Researcher: The target is an ArsR/SmtB family transcription factor from Nocardiopsis, or possibly one domain of it: MSENDFFAALSHPHRRLIIRTLGISRGMPASRLADAVGVSRPGLSSHLKVLKSSRIVHGERRGKSIVYRLDSDTLHTHIADMLEFLNIGAIDHLFAGSSAKRAS

The starting design is a 75-residue minibinder: SKEELQELARETMREVAREVREEYPGVKVTDEEGPNGRLDVRFDPNSDPEESPKAEEKTIDAIFDLFDKVGKLLQ

A model of the two together, with the target as the first chain:
Amino acid sequence: MSENDFFAALSHPHRRLIIRTLGISRGMPASRLADAVGVSRPGLSSHLKVLKSSRIVHGERRGKSIVYRLDSDTLHTHIADMLEFLNIGAIDHLFAGSSAKRAS
Amino acid sequence: SKEELQELARETMREVAREVREEYPGVKVTDEEGPNGRLDVRFDPNSDPEESPKAEEKTIDAIFDLFDKVGKLLQ
Repeated sequence: MSENDFFAALSHPHRRLIIRTLGISRGMPASRLADAVGVSRPGLSSHLKVLKSSRIVHGERRGKSIVYRLDSDTLHTHIADMLEFLNIGAIDHLFAGSSAKRAS
Repeated sequence: SKEELQELARETMREVAREVREEYPGVKVTDEEGPNGRLDVRFDPNSDPEESPKAEEKTIDAIFDLFDKVGKLLQ
């Protein structure tokens, strides 16, 4: 994934709000997510396509619905890579729900 | 230039760390300068469990605002 792809994924206010909304929940179906973010269902679908291609978000089938979730590890990796490009390090607790990055 | 973007990032992160310390005094945050102007910013989420999520949210918002500014300047 290139830096330009990640910047593009995060350069839209609605996509950032989707990320925040999913970050405080354990997943959300598309209808609730569209309402929470304040976008139309086609608009949400477009944003989710971008976020899925960047692997920031993924969908899981739950019965008749698809529940969307944030991939916190992937998001943190992308944020860390961008901060490294900007010469900023050490934002460990931004992904408090993941301990997989602990160095030995 | 890349150096200007890095300076913008450094100043932004120092400012959010200052604001977190002022607004959430129980939350521990450090900003340590390393070689070549590198800035390491660390938050201790266990220092104030009630306020740490708010401080984290503020910091993430500042990071996203920084990324938006950088993205516009890089286009």

Where do they meet?

Modeller: The binder's second helix lies across a hydrophobic patch on the target, including Leu10, Ile79 and Leu86, bordered by Arg16 and Arg20. Its first helix meets the target around Phe85, and its second strand pairs with the target's loop at Asn87 and Gly89. All structures and binding effects here are model predictions, untested by any assay.

Researcher: The first step changes the binder's second helix: glutamate 56 to lysine, aspartate 61 to glutamate and aspartate 68 to alanine. What happens?

Modeller: Predicted affinity increases, making this the current lead. Lys56 still rests against the target's Leu94. The longer Glu61 keeps the salt bridge to Arg20 and also lies along that side chain, while Ala68 gives up a bridge to Arg16. Closer contact with Arg20 may help, but the substitutions share the credit.

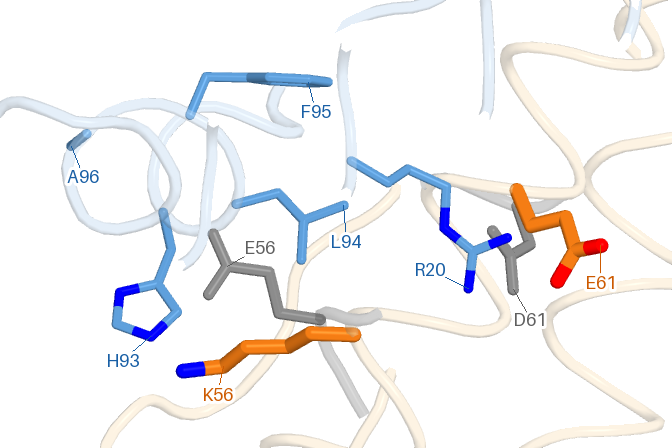
Glutamate 56 to lysine and aspartate 61 to glutamate near the target's Arg20 and Leu94, with old side chains gray, new ones orange and target residues blue. In every panel, a dashed line is a polar contact in that particular model; a bond that most other predictions lack is treated as absent in the text.

Researcher: On the same helix, what about glutamate 57 to aspartate with phenylalanine 64 to leucine?

Modeller: The modelled interaction gets stronger, and both carry forward. Asp57 preserves the salt bridge to the target's Arg20 and adds contact with Ile24. Leu64 stays against Leu10, Arg16 and Ile19 but no longer reaches Ile79. This spot evidently accepts a smaller, nonaromatic group, though either substitution could explain the gain.

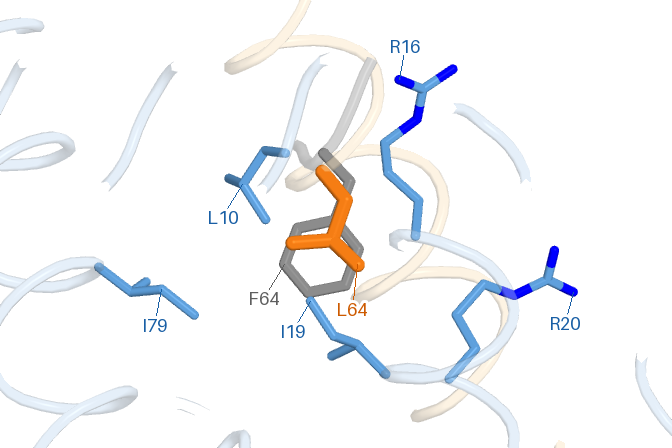
Phenylalanine 64 to leucine among the target's Leu10, Arg16, Ile19 and Ile79.

Researcher: And asparagine 36 to tyrosine in a loop, with threonine 59 to arginine and aspartate 65 to serine in the second helix?

Modeller: Predicted affinity decreases sharply, and the binder can no longer be placed reliably. In the current lead, Asn36 makes a backbone hydrogen bond to the target's Asn87, Thr59 grazes Leu94, and Asp65 pairs with Arg16. Serine cannot supply that charge, but without a dependable structure the cause stays open.

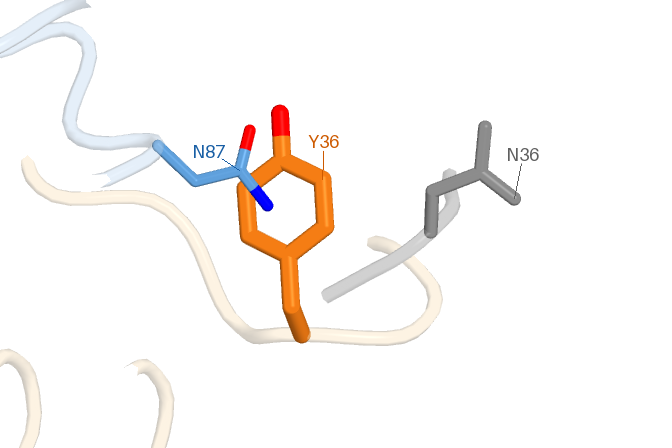
Asparagine 36 to tyrosine near the target's Asn87, with the variant laid onto the earlier design's pose.

Researcher: How about arginine 38 to lysine on the second strand, plus leucine 66 to alanine in the second helix?

Modeller: The modelled interaction gets much weaker. Lys38 keeps the salt bridge to the target's Glu84, although neighbouring Asn36 loses its hydrogen bond to Asn87. Ala66 falls short of Leu86, which the leucine touches. Losing that hydrophobic contact is a plausible cause, but this pair cannot establish it.

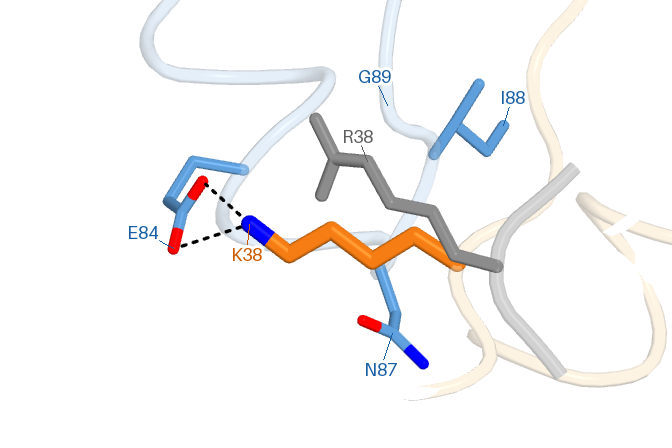
Arginine 38 to lysine beside the target's Glu84, Asn87 and Gly89.

Researcher: What follows from valine 41 to serine, on that strand, with glutamate 61 to tryptophan?

Modeller: A large decrease in predicted affinity. Val41 and Ser41 both only brush the target's loop, although serine generally favors strands less. Trp61 lies against Arg16 and Arg20 but cannot form glutamate's salt bridge. Either the lost charge or a less stable strand could be responsible.

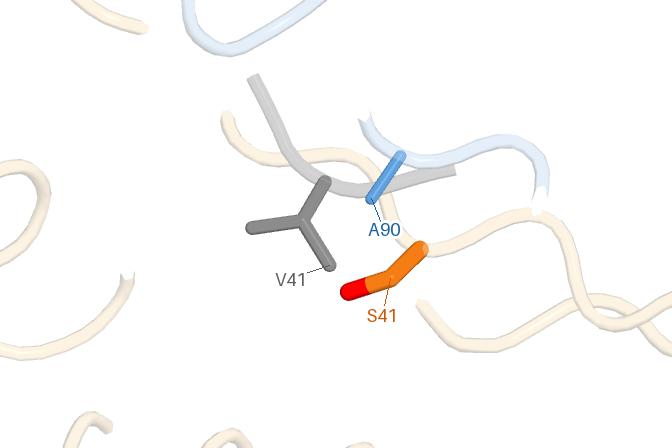
Valine 41 to serine near the target's Ala90.

Researcher: Suppose we take glutamate 61 to glutamine and leucine 66 to phenylalanine.

Modeller: Again the modelled interaction gets far weaker. Neutral Gln61 touches the target's Arg20 without a salt bridge. Phe66 still meets Leu86, but the binder's Phe67 and Val70 lose their hold on it. Charge and packing change together, so both are suspects.

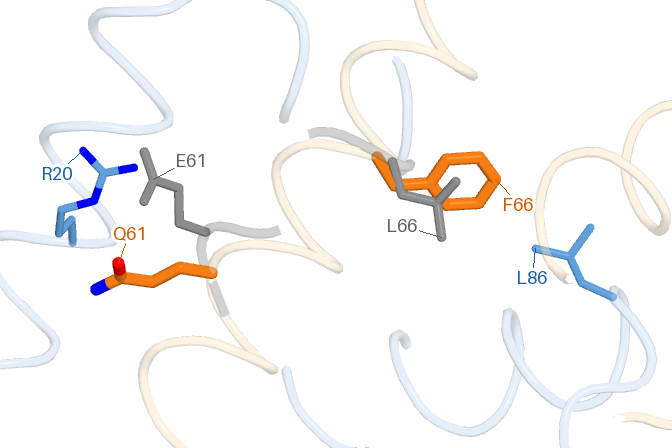
Glutamate 61 to glutamine and leucine 66 to phenylalanine, with the target's Arg20 and Leu86.

Researcher: What does isoleucine 60 to methionine do in the second helix?

Modeller: It increases predicted affinity and joins the current lead. Isoleucine touches the target's Phe95, whereas the longer, flexible methionine reaches both Phe95 and Ile79, probably filling the hydrophobic space between them better. Elsewhere, the binder's Arg38 gains a hydrogen bond to Asn87.

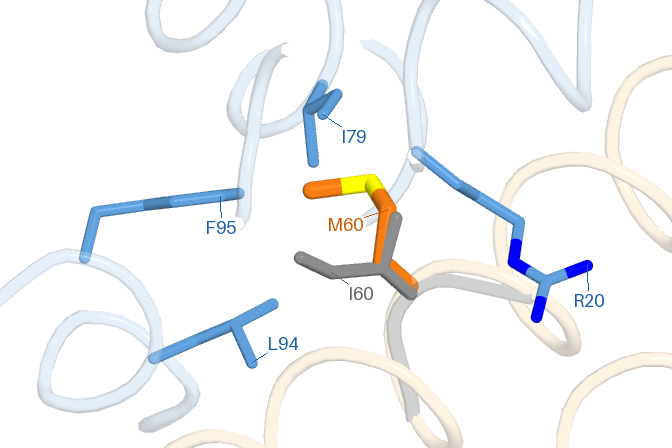
Isoleucine 60 to methionine near the target's Ile79, Leu94 and Phe95.

Researcher: And aspartate 31 to threonine on the first strand, with serine 52 to threonine in the second helix?

Modeller: The modelled interaction gets stronger, so this becomes the current lead. Neither position makes lasting contact with the target before or after, so contacts don't explain it. Threonine suits strands, and an effect on the binder's own fold is conceivable.

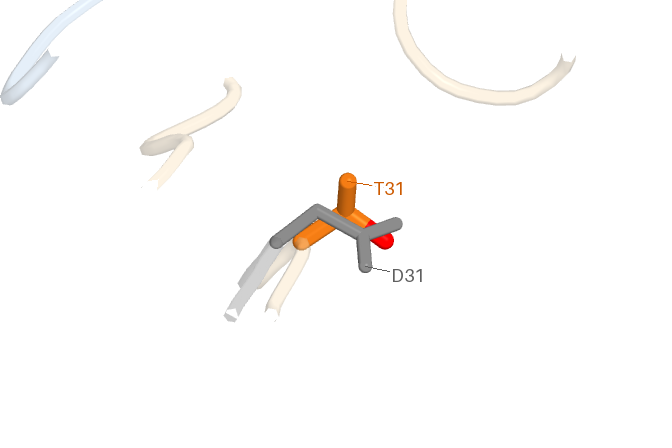
Aspartate 31 to threonine, with no target residue close enough to draw.

Researcher: What about lysine 56 to tyrosine?

Modeller: Predicted affinity holds about steady, and lysine stays. Tyrosine keeps the contact with the target's Leu94 but drops the hydrogen bond that Lys56 now makes to the backbone of His93. That bond appears dispensable, or the ring makes up for it.

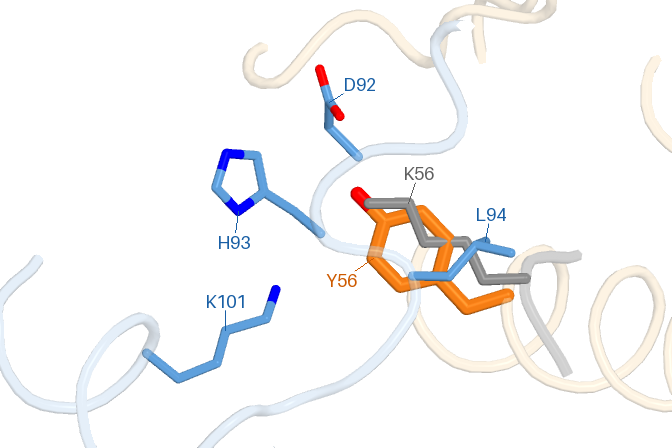
Lysine 56 to tyrosine beside the target's His93 and Leu94.

Researcher: In the first helix, how does lysine 2 to arginine fare?

Modeller: The modelled interaction is essentially unchanged, so the current lead stands. Both side chains lie against the target's Phe85, and arginine adds a hydrogen bond to its backbone. Near the binder's tip, such a bond may merely replace one to water.

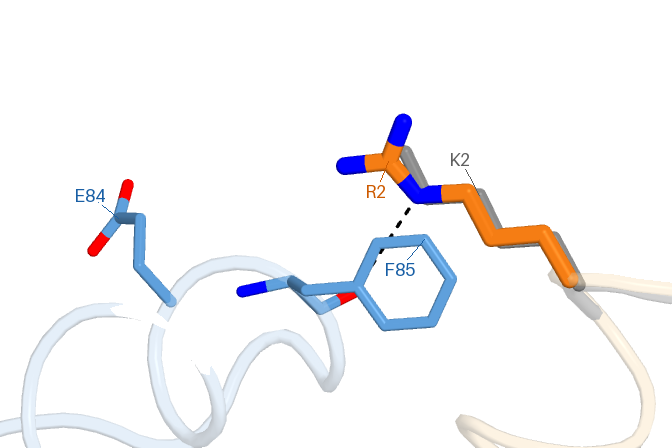
Lysine 2 to arginine near the target's Glu84 and Phe85.

Researcher: What if glutamate 61 to tryptophan is paired with phenylalanine 67 to leucine?

Modeller: Predicted affinity decreases steeply. Phe67 sits in the middle of the target's hydrophobic patch. The smaller leucine keeps Leu10, Ile79 and Met82 and picks up Phe7, but loses Phe6, Leu83 and Leu86. An underfilled pocket is a reasonable inference, though Trp61 also removes a salt bridge to Arg20.

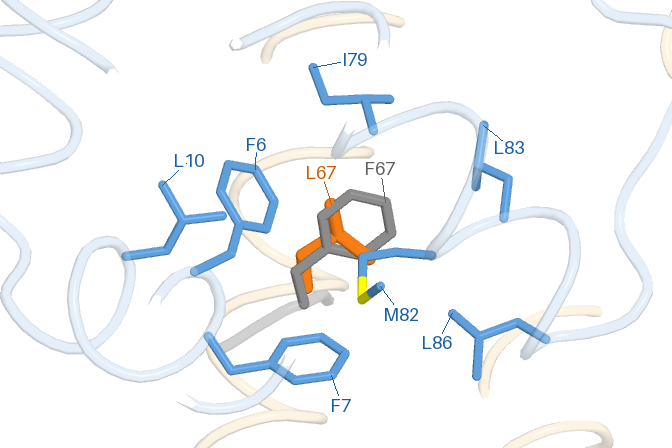
Phenylalanine 67 to leucine among the target's Phe6, Phe7, Leu10, Ile79, Met82, Leu83 and Leu86.

Researcher: And alanine 9 to valine, in the first helix?

Modeller: That substitution alone makes the modelled interaction much weaker. Ala9 nestles against the target's Leu86 and Ile88, while valine keeps only Ile88. The strand pairing also shifts, with the binder's Val41 bonding to the backbone of Ala90 instead of Gly89. The branched side chain seems too bulky here, and new hydrogen bonds along the loop don't compensate.

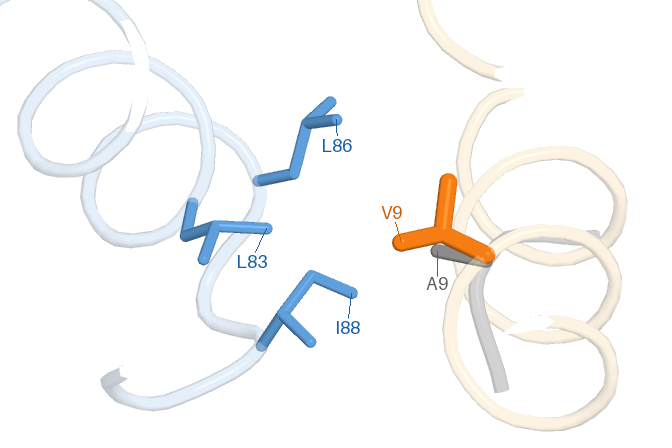
Alanine 9 to valine beside the target's Leu86 and Ile88.

Researcher: Take leucine 39 to tryptophan on the second strand, glutamate 61 to glutamine, and glutamine 75 to alanine at the binder's end.

Modeller: There is a large decrease in predicted affinity. Trp39 retains the backbone bonds to the target's Asn87 and Gly89 but loses leucine's contact with Ile88, and Val41 again switches to Ala90. Gln61 lacks the Arg20 bridge, while position 75 has no persistent contact either way. The likelier culprits, 39 and 61, can't be separated.

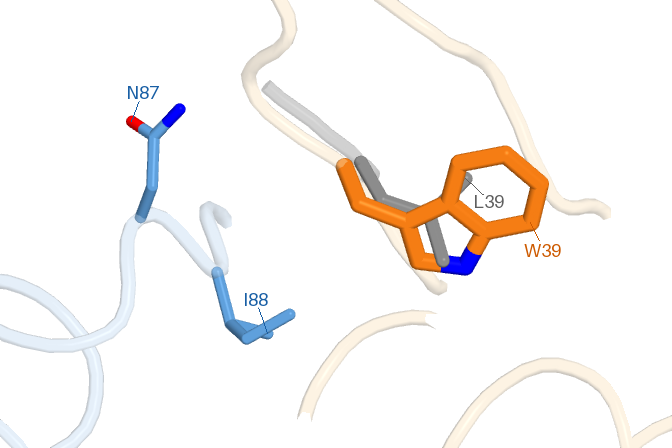
Leucine 39 to tryptophan beside the target's Asn87 and Ile88.

Researcher: What about leucine 66 to phenylalanine by itself?

Modeller: The modelled interaction gets weaker. Phe66 touches the target's Leu86 as leucine does, but the binder's Phe67 and Val70 again lose it, suggesting that the ring crowds out its neighbours. The decrease is smaller than with Gln61 alongside, which hints that the charge at 61 matters, although the comparisons use different leads.

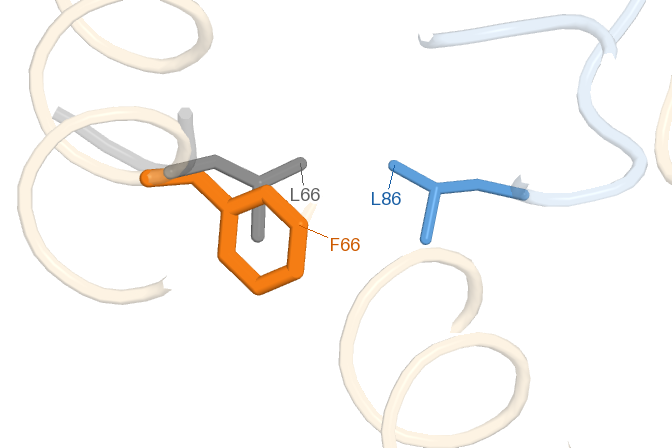
Leucine 66 to phenylalanine against the target's Leu86.

Researcher: And aspartate 65 to glutamate with alanine 68 to serine?

Modeller: Predicted affinity decreases. In the current lead, Asp65 forms a salt bridge with the target's Arg16, and Ala68 rests against the same residue. Glu65 and Ser68 only skim it. Keeping the charge doesn't keep the bridge, and the looser hold on Arg16 probably explains the loss.

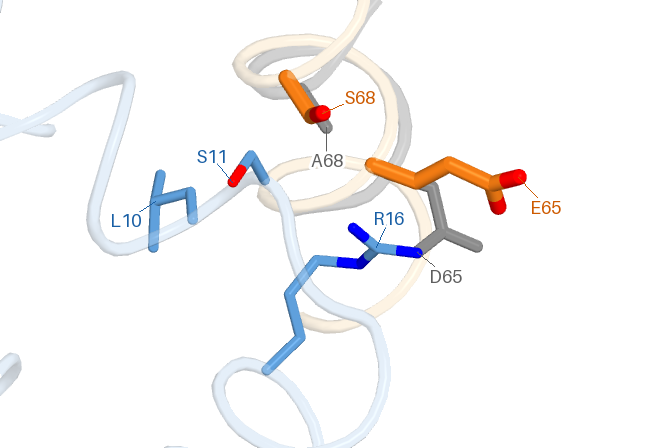
Aspartate 65 to glutamate and alanine 68 to serine near the target's Leu10, Ser11 and Arg16.

Researcher: How about arginine 38 to glutamine with isoleucine 63 to leucine in the second helix?

Modeller: The modelled interaction stays about the same, and neither is kept. Gln38 gives up the salt bridge to the target's Glu84 and the hydrogen bond to Asn87, lying along Asn87, Ile88 and Gly89 instead. Leu63 reaches Leu83, whereas isoleucine only grazes Ile91 and Leu94. Either those polar contacts matter little or the new packing offsets them.

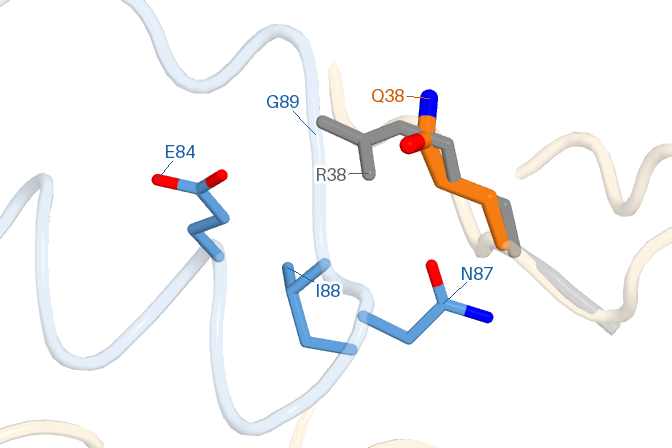
Arginine 38 to glutamine near the target's Glu84, Asn87, Ile88 and Gly89.

Researcher: Which design is best overall?

Modeller: The lead from the eighth step, with a confidently modelled interface and far higher predicted affinity than the start. It carries Thr31, Thr52, Lys56, Asp57, Met60, Glu61, Leu64 and Ala68: SKEELQELARETMREVAREVREEYPGVKVTTEEGPNGRLDVRFDPNSDPEETPKAKDKTMEAILDLFAKVGKLLQ

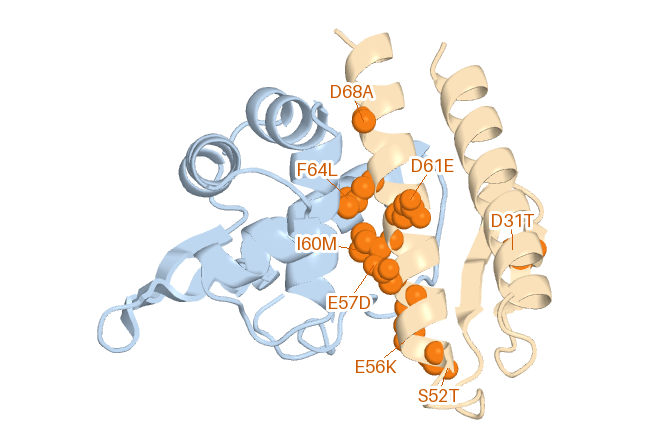
The whole final complex, with the target pale blue, the binder pale orange and side chains that differ from the start as orange spheres.

Researcher: So what does this target want from a binder?

Modeller: The predictions favor hydrophobic side chains of matched size. On the binder, that means flexible Met60 reaching the target's Ile79 and Phe95, Leu64 beside Ile19, aromatic Phe67 in the central pocket, and Leu66 against Leu86. Position 9 should stay small, and Leu39 should meet Ile88 while its strand pairs with Asn87 and Gly89.

They also favor acids facing the target's arginines: Asp57 and Glu61 at Arg20, and Asp65 at Arg16 with Ala68 nearby. Positions 2 and 56 appear more tolerant.

The clearest things to avoid are valine at 9 and phenylalanine at 66. Neutralizing 61, replacing Asp65, shrinking 66 or 67 and enlarging 39 all accompany decreases in predicted affinity, but only alongside other substitutions, so those warnings are less certain.